Scientist: The target is a bacterial hydrogenase maturation protease: METWQLELTAQGYLHLPAALAQRYFPTDLLVVLPQADEIWLVPLRGPAAGGLLLKQRNARGDRSVLIWEALPPATPPGYRSAVWDATNGVLRMSLQPVAEETV

The starting binder is a nanobody, numbered sequentially along its chain: QVQLVESGGGLVQPGGSLRLSCAASGFTFSEYFMTWVRQAPGKGPEWIATIFPDDPTLYADSTKGRFTISRDNAKNTLYLQMTSLKPEDTALYYCARSNGTFIRPFGFSYRGPGTQVTVSS

The predicted pose of the binder on its target:
């Protein structure tokens, strides 16, 4: 099972690795769906009646999008795991933070 | 003047089926994604299903396989076919048109007054 790690910033920006964005969000358009203890990122085919735009954040092609309005209050920053749900065609991100490891 | 009016609710026994309708007016229905949301007494609103303009559908895990969202663009009507109904499906059911950026079971959106579904023996 392919798992991705996404960084959520303190300001509510979600960072998507370039490879993830290129594979599953080729139009750079998506809708955000809060669902229980997850956030679903739903890719859009084109600029129909809405959607958020992924913005390039660095030369590698990593993407950023502001999702703070979809987050529960006091959601801490940090990394979250996400899995592509091929049945629904969406990226499902857990709201549970990934614990930071130190060496 | 966006208007959404739900109908088709009622009292049904566990295991039964029910079809909800939502009559839409005041906007270009075929261009928007449409959503069913429910709210049980004492609970927050719960997302059920969404249908997109090119007809992909998404379902909440709790209703997947039992409920089917569909629409008829010629009639400006959204549908929810419910089967295998359980007492926990008892709620006020709303159709909603979101303003595009987030699919929300709560917060700002255009929605109707709702139709009551009661599942009881």
């Amino acid at each position: 099972m392919e798992t991705w790690q996404l960084e959520l910033t303190a300001q509510g920006y979600l960072h998507l690795p370039a490879a993830l964005a290129q594979r599953y969000f080729p139009t750079d358009l998506l809708v955000v769906l809060p669902q229980a203890d997850e956030i679903w990122l739903v890719p859009l085919r084109g600029p129909a009646a809405g959607g958020l735009l992924l913005k390039q954040r660095n030369a590698r092609g990593d993407r950023s999008v502001l999702i703070w309005e979809a987050l529960p209050p006091a959601t801490p920053p940090g990394y979250r795991s996400a899995v592509w749900d091929a049945t629904n065609g969406v990226l499902r991100m857990s709201l549970q933070p990934v614990a930071e490891e130190t060496v | 003047q966006v208007q959404l009016v739900e109908s088709g609710g009622g009292l049904v026994q566990p295991g039964g089926s029910l079809r909800l309708s939502c009559a839409a007016s005041g906007f270009t229905f075929s261009e928007y994604f449409m959503t069913w949301v429910r709210q049980a007494p004492g609970k927050g609103p719960e997302w059920i299903a969404t249908i997109f303009p090119d007809d992909p559908t998404l379902y909440a895990d709790s209703t997947k396989g039992r409920f089917t969202i569909s629409r008829d663009n010629a009639k400006n009507t959204l549908y929810l076919q419910m089967t295998s109904l359980k007492p926990e499906d008892t709620a006020l059911y709303y159709c909603a048109r979101s303003n595009g950026t987030f699919i929300r079971p709560f917060g700002f959106s255009y929605r109707g007054p709702g139709t009551q579904v009661t599942v009881s023996s």

Colleague: All structures and outcomes here are computed predictions, not measurements.

Scientist: Do Pro56→Arg, Phe102→Tyr and Phe106→Gln in the binder together strengthen binding?

Colleague: Yes, predicted binding is stronger, and this candidate becomes the current lead. In CDR2, Pro56 has no lasting contact, whereas arginine hydrogen-bonds to the backbone of target Pro43, despite the like charge of target Arg45 nearby. In CDR3, Tyr102 keeps phenylalanine's packing against target Val32, Leu52, Glu69 and Ala70, adds Ile67, and brings a hydroxyl that bonds to the target's Leu66 backbone. Neither residue at 106 engages the target. Both new bonds plausibly help, but their effects aren't separated.

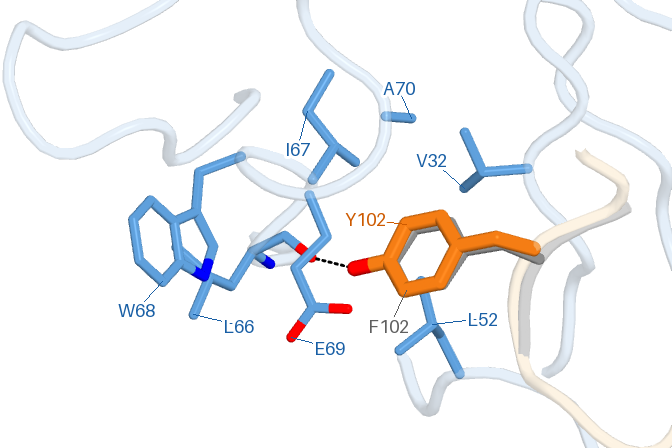
Phe102→Tyr, with the old side chain gray, the new one orange, and target residues including Val32, Leu52 and Leu66 blue. Throughout, dashed lines are the polar contacts of just the one model drawn; only those that persist from model to model count as bonds in the text.

Scientist: What is the expected effect of Glu31→Asp with Tyr59→His?

Colleague: Essentially none is expected, so the current lead stays. Glu31 in CDR1 only grazes target Ala49, and the shorter aspartate loses that touch. In CDR2, either ring at 59 just brushes target Trp40.

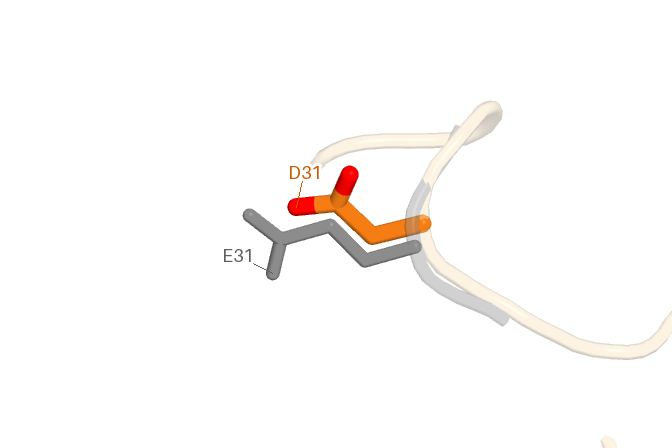
Glu31→Asp, with no target residue close enough to draw.

Scientist: Does the Arg56→Gln candidate bind more poorly than the current lead, or not?

Colleague: It does in the prediction, so arginine stays. Glutamine skims target Val42, Pro43, Asn88 and Gly89 without making the bond to the Pro43 backbone. Binder Phe52 gains target Val31, while binder Phe33 loses target Leu44. This single change shows that Arg56 contributes, probably through its long reach and hydrogen-bond donors.

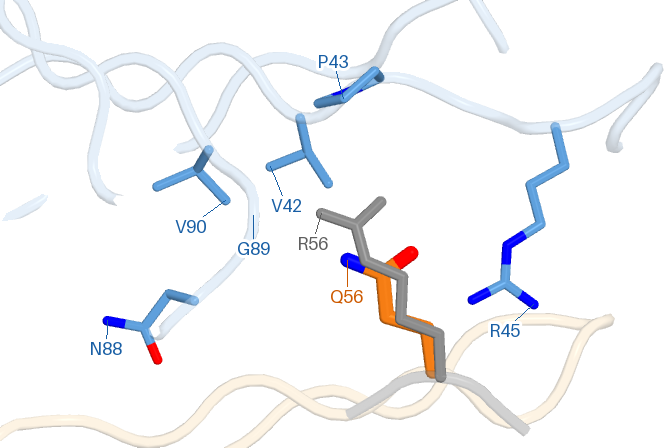
Arg56→Gln near target Val42, Pro43, Arg45 and Asn88.

Scientist: What would you expect Phe33→Met and Ile103→Phe to do to binding, if anything?

Colleague: Probably nothing: predicted binding is about level, and neither is kept. In CDR1, methionine holds target Val31 and trades Leu44 for Gly50. In CDR3, Ile103 lies against target Val31 and Leu33 and pairs backbone to backbone with Val32, on a strand; phenylalanine rests on target Pro34 instead. Binder Thr101 and Tyr102 also lose their hold on Val32, but binder Gly100 gains a backbone bond to it, which may compensate.

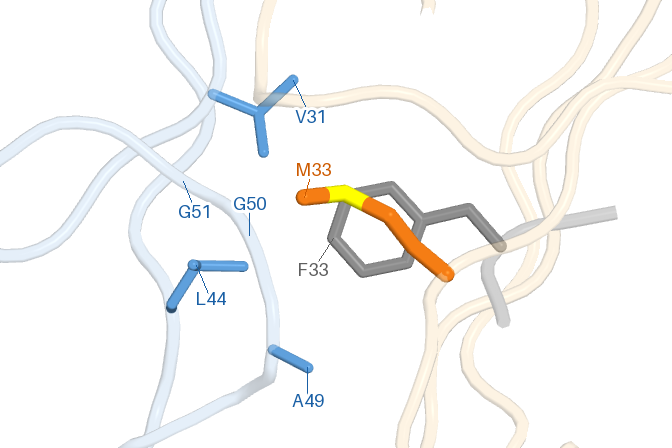
Phe33→Met near target Val31, Leu44 and Gly50.

Scientist: Should Arg56→Asp, Thr101→Gln and Tyr102→His together count as a downgrade?

Colleague: Yes, a large predicted downgrade, so all are dropped. Asp56 forms a salt bridge with target Arg45 but gives up the Pro43 bond. His102 retains only target Glu69 and Ala70. Gln101 still touches target Leu52, but both it and binder Ile103 lose their backbone bonds to target Val32. The salt bridge and some new packing elsewhere apparently cannot offset this, though no one change can be blamed.

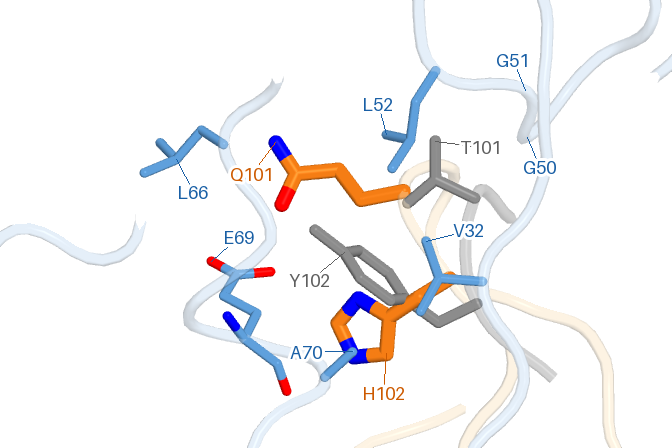
Tyr102→His and Thr101→Gln near target Val32, Leu52, Leu66 and Glu69.

Scientist: Do Asp54→Tyr and Arg104→Tyr strengthen binding?

Colleague: No, modelled binding stays about the same, and the current lead stands. Two salt bridges go: CDR2's Asp54 with target Arg45, and CDR3's Arg104 with target Glu69. Tyr54 bonds to the backbone of target Pro47 instead, and Tyr104 keeps the packing on target Pro34. Either those bridges add little or the tyrosines make up for them.

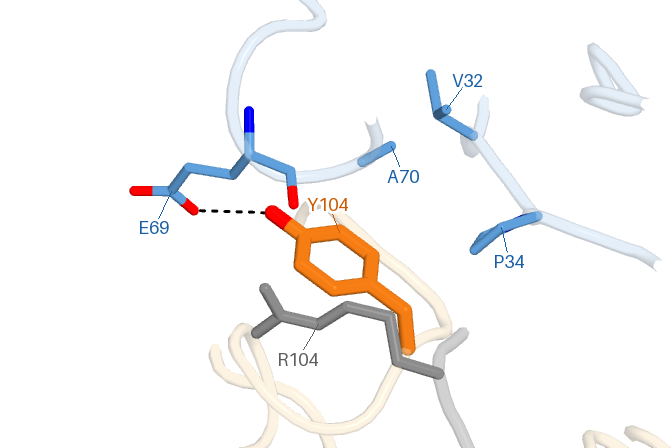
Arg104→Tyr near target Pro34 and Glu69.

Scientist: What effect is expected from Phe52→Arg with Arg56→Lys?

Colleague: They are expected to diminish binding, and aren't kept. Phe52 in CDR2 covers the target's hydrophobic Val42 and Leu44; arginine keeps Val42 and bonds to the target's Asn88 backbone, but leaves Leu44. Lys56 makes no stable contact, suggesting that positive charge alone cannot replace arginine there. The binder also shifts, and its CDR3 loses bonds from Thr101 to target Val32 and from Tyr102 to target Leu66.

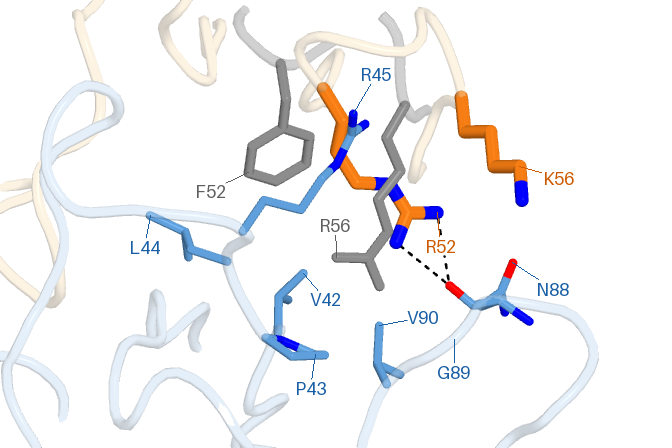
Phe52→Arg and Arg56→Lys near target Val42, Pro43, Leu44 and Asn88.

Scientist: Does a candidate with Asp54→Trp and Ile103→Leu bind more poorly than the current lead, or not?

Colleague: Yes, it is predicted to, and it is set aside. Trp54 exchanges the salt bridge with target Arg45 for packing on Leu44 and Gly46. Leu103 meets only target Pro34, losing isoleucine's contacts along Val31, Val32 and Leu33. The binder shifts, with its Thr101 leaving target Val32 and Leu52 for Glu69. Isoleucine branches next to the backbone and favors an extended chain, which may suit this strand pairing, though the tryptophan could share the blame.

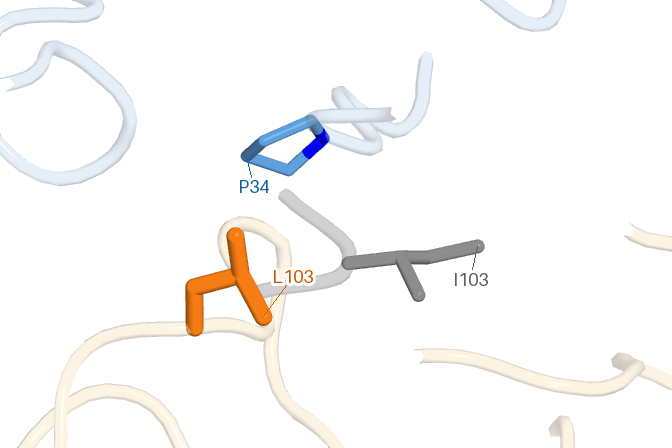
Ile103→Leu near target Pro34, with the old binder laid onto the new pose.

Scientist: What would you expect from Phe52→Asn with Tyr59→His?

Colleague: Probably weaker binding, by the prediction, so the current lead stays. The small, polar asparagine loses phenylalanine's packing on target Val42 and Leu44, while His59 only brushes target Trp40 and Asn88. Since His59 also appears in an earlier neutral pair, the lost hydrophobic cover is the likelier cause.

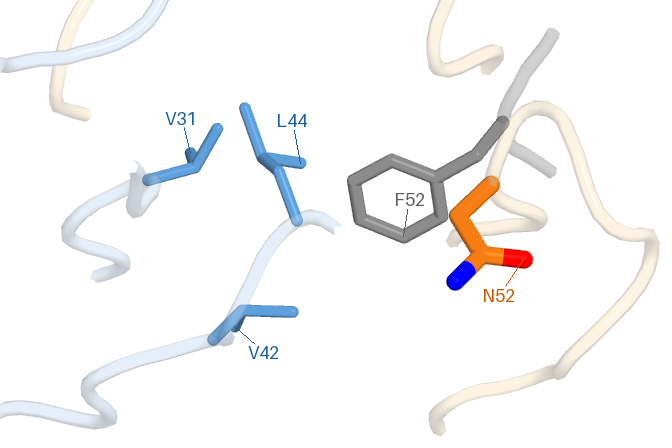
Phe52→Asn near target Val31, Val42 and Leu44.

Scientist: Should Thr101→Arg with Gly107→Phe count as a downgrade?

Colleague: No, a predicted upgrade, and both enter the current lead. Arg101 keeps threonine's backbone bond to target Val32 and its packing on Leu52. Further along CDR3, neither glycine nor phenylalanine at 107 holds a target contact. The contacts don't explain this gain.

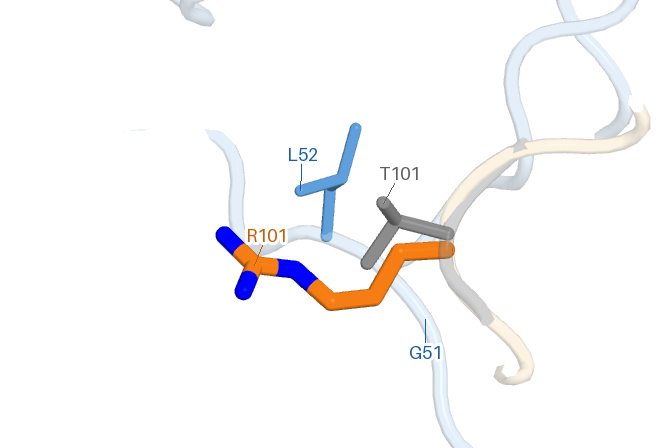
Thr101→Arg near target Gly51 and Leu52.

Scientist: Does Ile103→Tyr strengthen binding?

Colleague: No, predicted binding gets weaker, so isoleucine stays. Tyrosine lies against target Leu33 and Pro34, losing Val31 and the backbone bond to Val32. Backbone bonds from binder Gly100 to target Gly51 and binder Arg101 to target Val32 also go, although binder Arg104 gains a bond to target Leu71. The bulky ring seems to disrupt the strand pairing. Phenylalanine does so too without a net penalty, but that candidate also carries Met33 and gains a replacement bond to Val32.

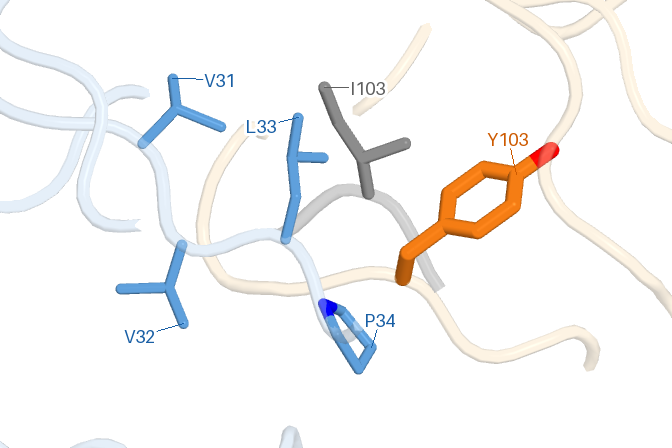
Ile103→Tyr near target Val31, Val32, Leu33 and Pro34.

Scientist: What is the expected effect of Arg56→Asn, Phe108→Leu and Ser109→Asp?

Colleague: They are expected to diminish binding greatly, and none is kept. Asparagine loses the bond to target Pro43 and merely grazes Arg45. CDR3 positions 108 and 109 have no lasting target contact before or after. The loss fits the other replacements of Arg56, but the contacts don't explain its size; the CDR3 changes might act through loop shape.

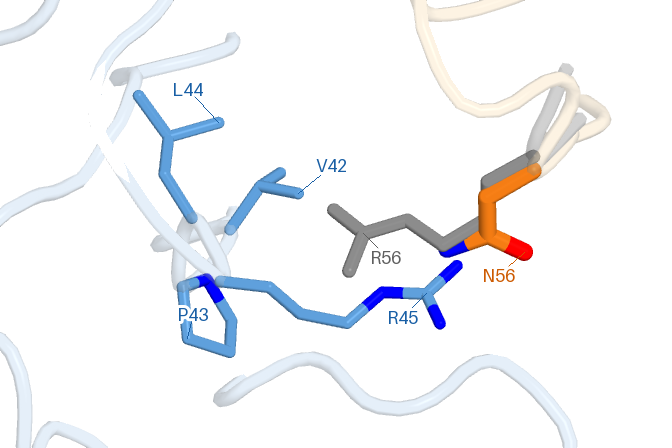
Arg56→Asn near target Pro43 and Arg45.

Scientist: Does Glu31→Asp alone bind more poorly than the current lead, or not?

Colleague: No, computed binding is comparable, and the current lead is unchanged. Neither acid holds a contact with the target here, so shortening the side chain while keeping its charge probably disturbs little.

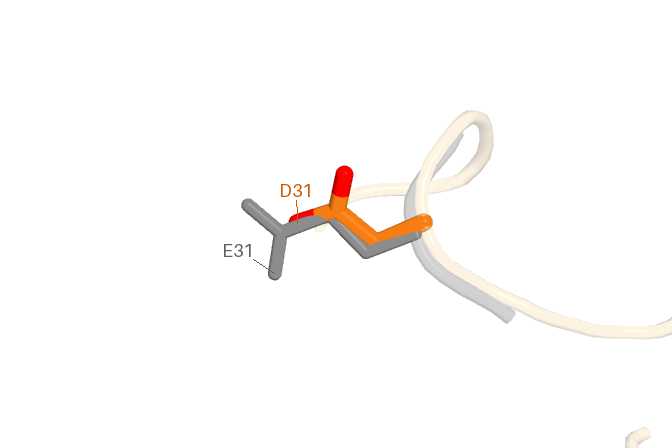
Glu31→Asp, with no target residue within drawing range.

Scientist: What would you expect Phe33→Tyr, Arg101→Pro and Arg104→Trp to do?

Colleague: Probably weaken binding, as modelled, so they are dropped. Tyr33 keeps target Val31 and Ala49 but loses Leu44. Trp104 still meets target Pro34 and Glu69 but cannot form the salt bridge. Pro101 preserves the backbone bond to target Val32, yet bonds from binder Gly100 to target Gly51 and binder Tyr102 to target Leu66 disappear. Proline's rigidity may distort its neighbors, but any of the three changes could contribute.

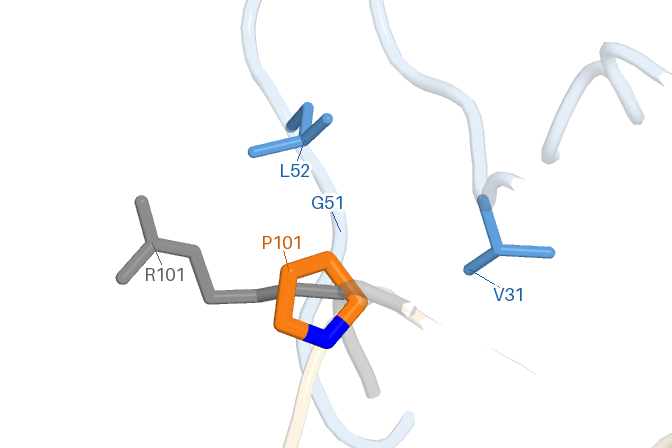
Arg101→Pro near target Val31, Gly51 and Leu52.

Scientist: Should Leu58→Ile count as a downgrade?

Colleague: No, it is a predicted upgrade and joins the current lead. This CDR2 residue keeps target Val42 and Asn88 and lets go of Val90, while neighboring binder Tyr59 gains a hydrogen bond from its backbone to target Asn88. Binder Arg104 loses some packing on target Glu69. Moving the side-chain branch may settle the binder's backbone where the new bond can form.

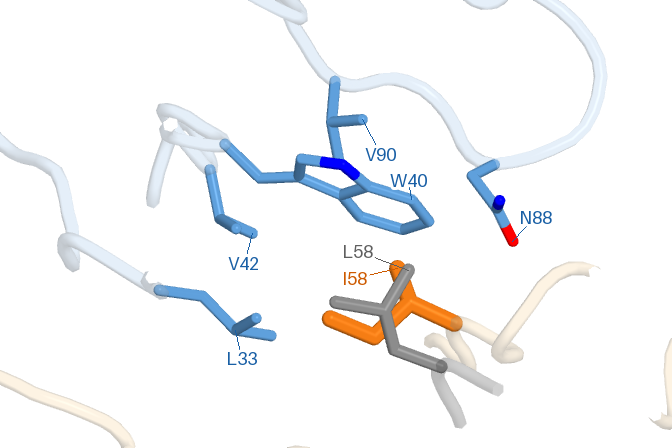
Leu58→Ile near target Trp40, Val42, Asn88 and Val90.

Scientist: Do Phe52→Leu and Phe108→Leu strengthen binding?

Colleague: No, predicted binding stays about the same, and neither is kept. Leu52 only brushes target Val42 and Leu44, and binder Ile58 loses its packing on Val42. Position 108 still makes no stable contact. Compared with arginine and asparagine, leucine suggests that hydrophobic character at 52 matters more than the ring itself.

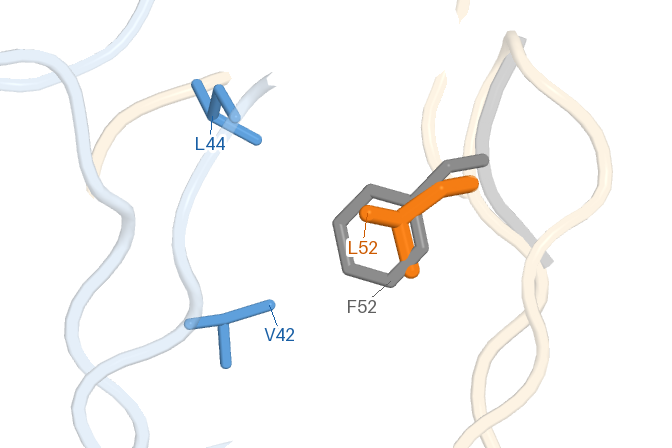
Phe52→Leu near target Val42 and Leu44.

Scientist: Which design is best overall?

Colleague: The one carrying Pro56→Arg, Leu58→Ile, Thr101→Arg, Phe102→Tyr, Phe106→Gln and Gly107→Phe. It is predicted to bind far better than the start, with a confidently modelled interface. Its sequence is: QVQLVESGGGLVQPGGSLRLSCAASGFTFSEYFMTWVRQAPGKGPEWIATIFPDDRTIYADSTKGRFTISRDNAKNTLYLQMTSLKPEDTALYYCARSNGRYIRPQFFSYRGPGTQVTVSS

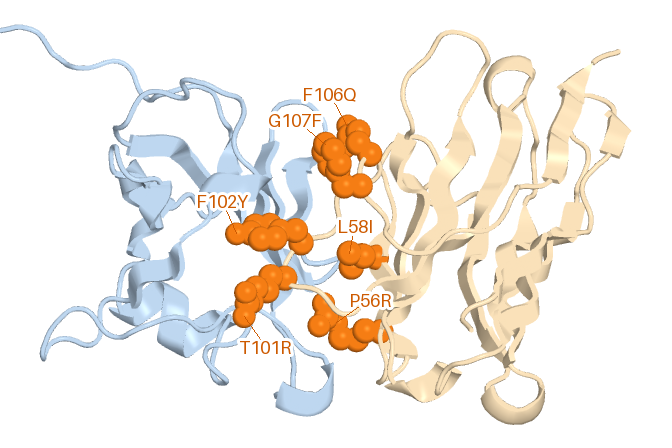
The whole final complex, with the target pale blue, the binder pale orange, and side chains that differ from the start as orange spheres.

Scientist: What does this target want from a binder?

Colleague: The predictions favor a CDR3 whose backbone pairs with target Val32 through positions 101 and 103. Isoleucine at 103 fits target Val31 and Leu33, and tyrosine at 102 combines broad packing with a bond to target Leu66. Arg101 and Phe107 are favored as a pair, for unclear reasons.

In CDR2, they favor arginine at 56 reaching the backbone of target Pro43, isoleucine at 58, and a hydrophobic residue at 52 facing target Val42 and Leu44. Binder Phe33 and framework Trp47 add packing, and binder Asp61 and Lys64 form salt bridges with target Arg92 and Asp85, though those three framework positions go untested. Binder position 31 accepts either acid, and the salt bridges at 54 and 104 appear replaceable.

The predictions argue against replacing Arg56, putting polar residues at 52 or tyrosine at 103, and loosening the CDR3 backbone pairing without a substitute bond.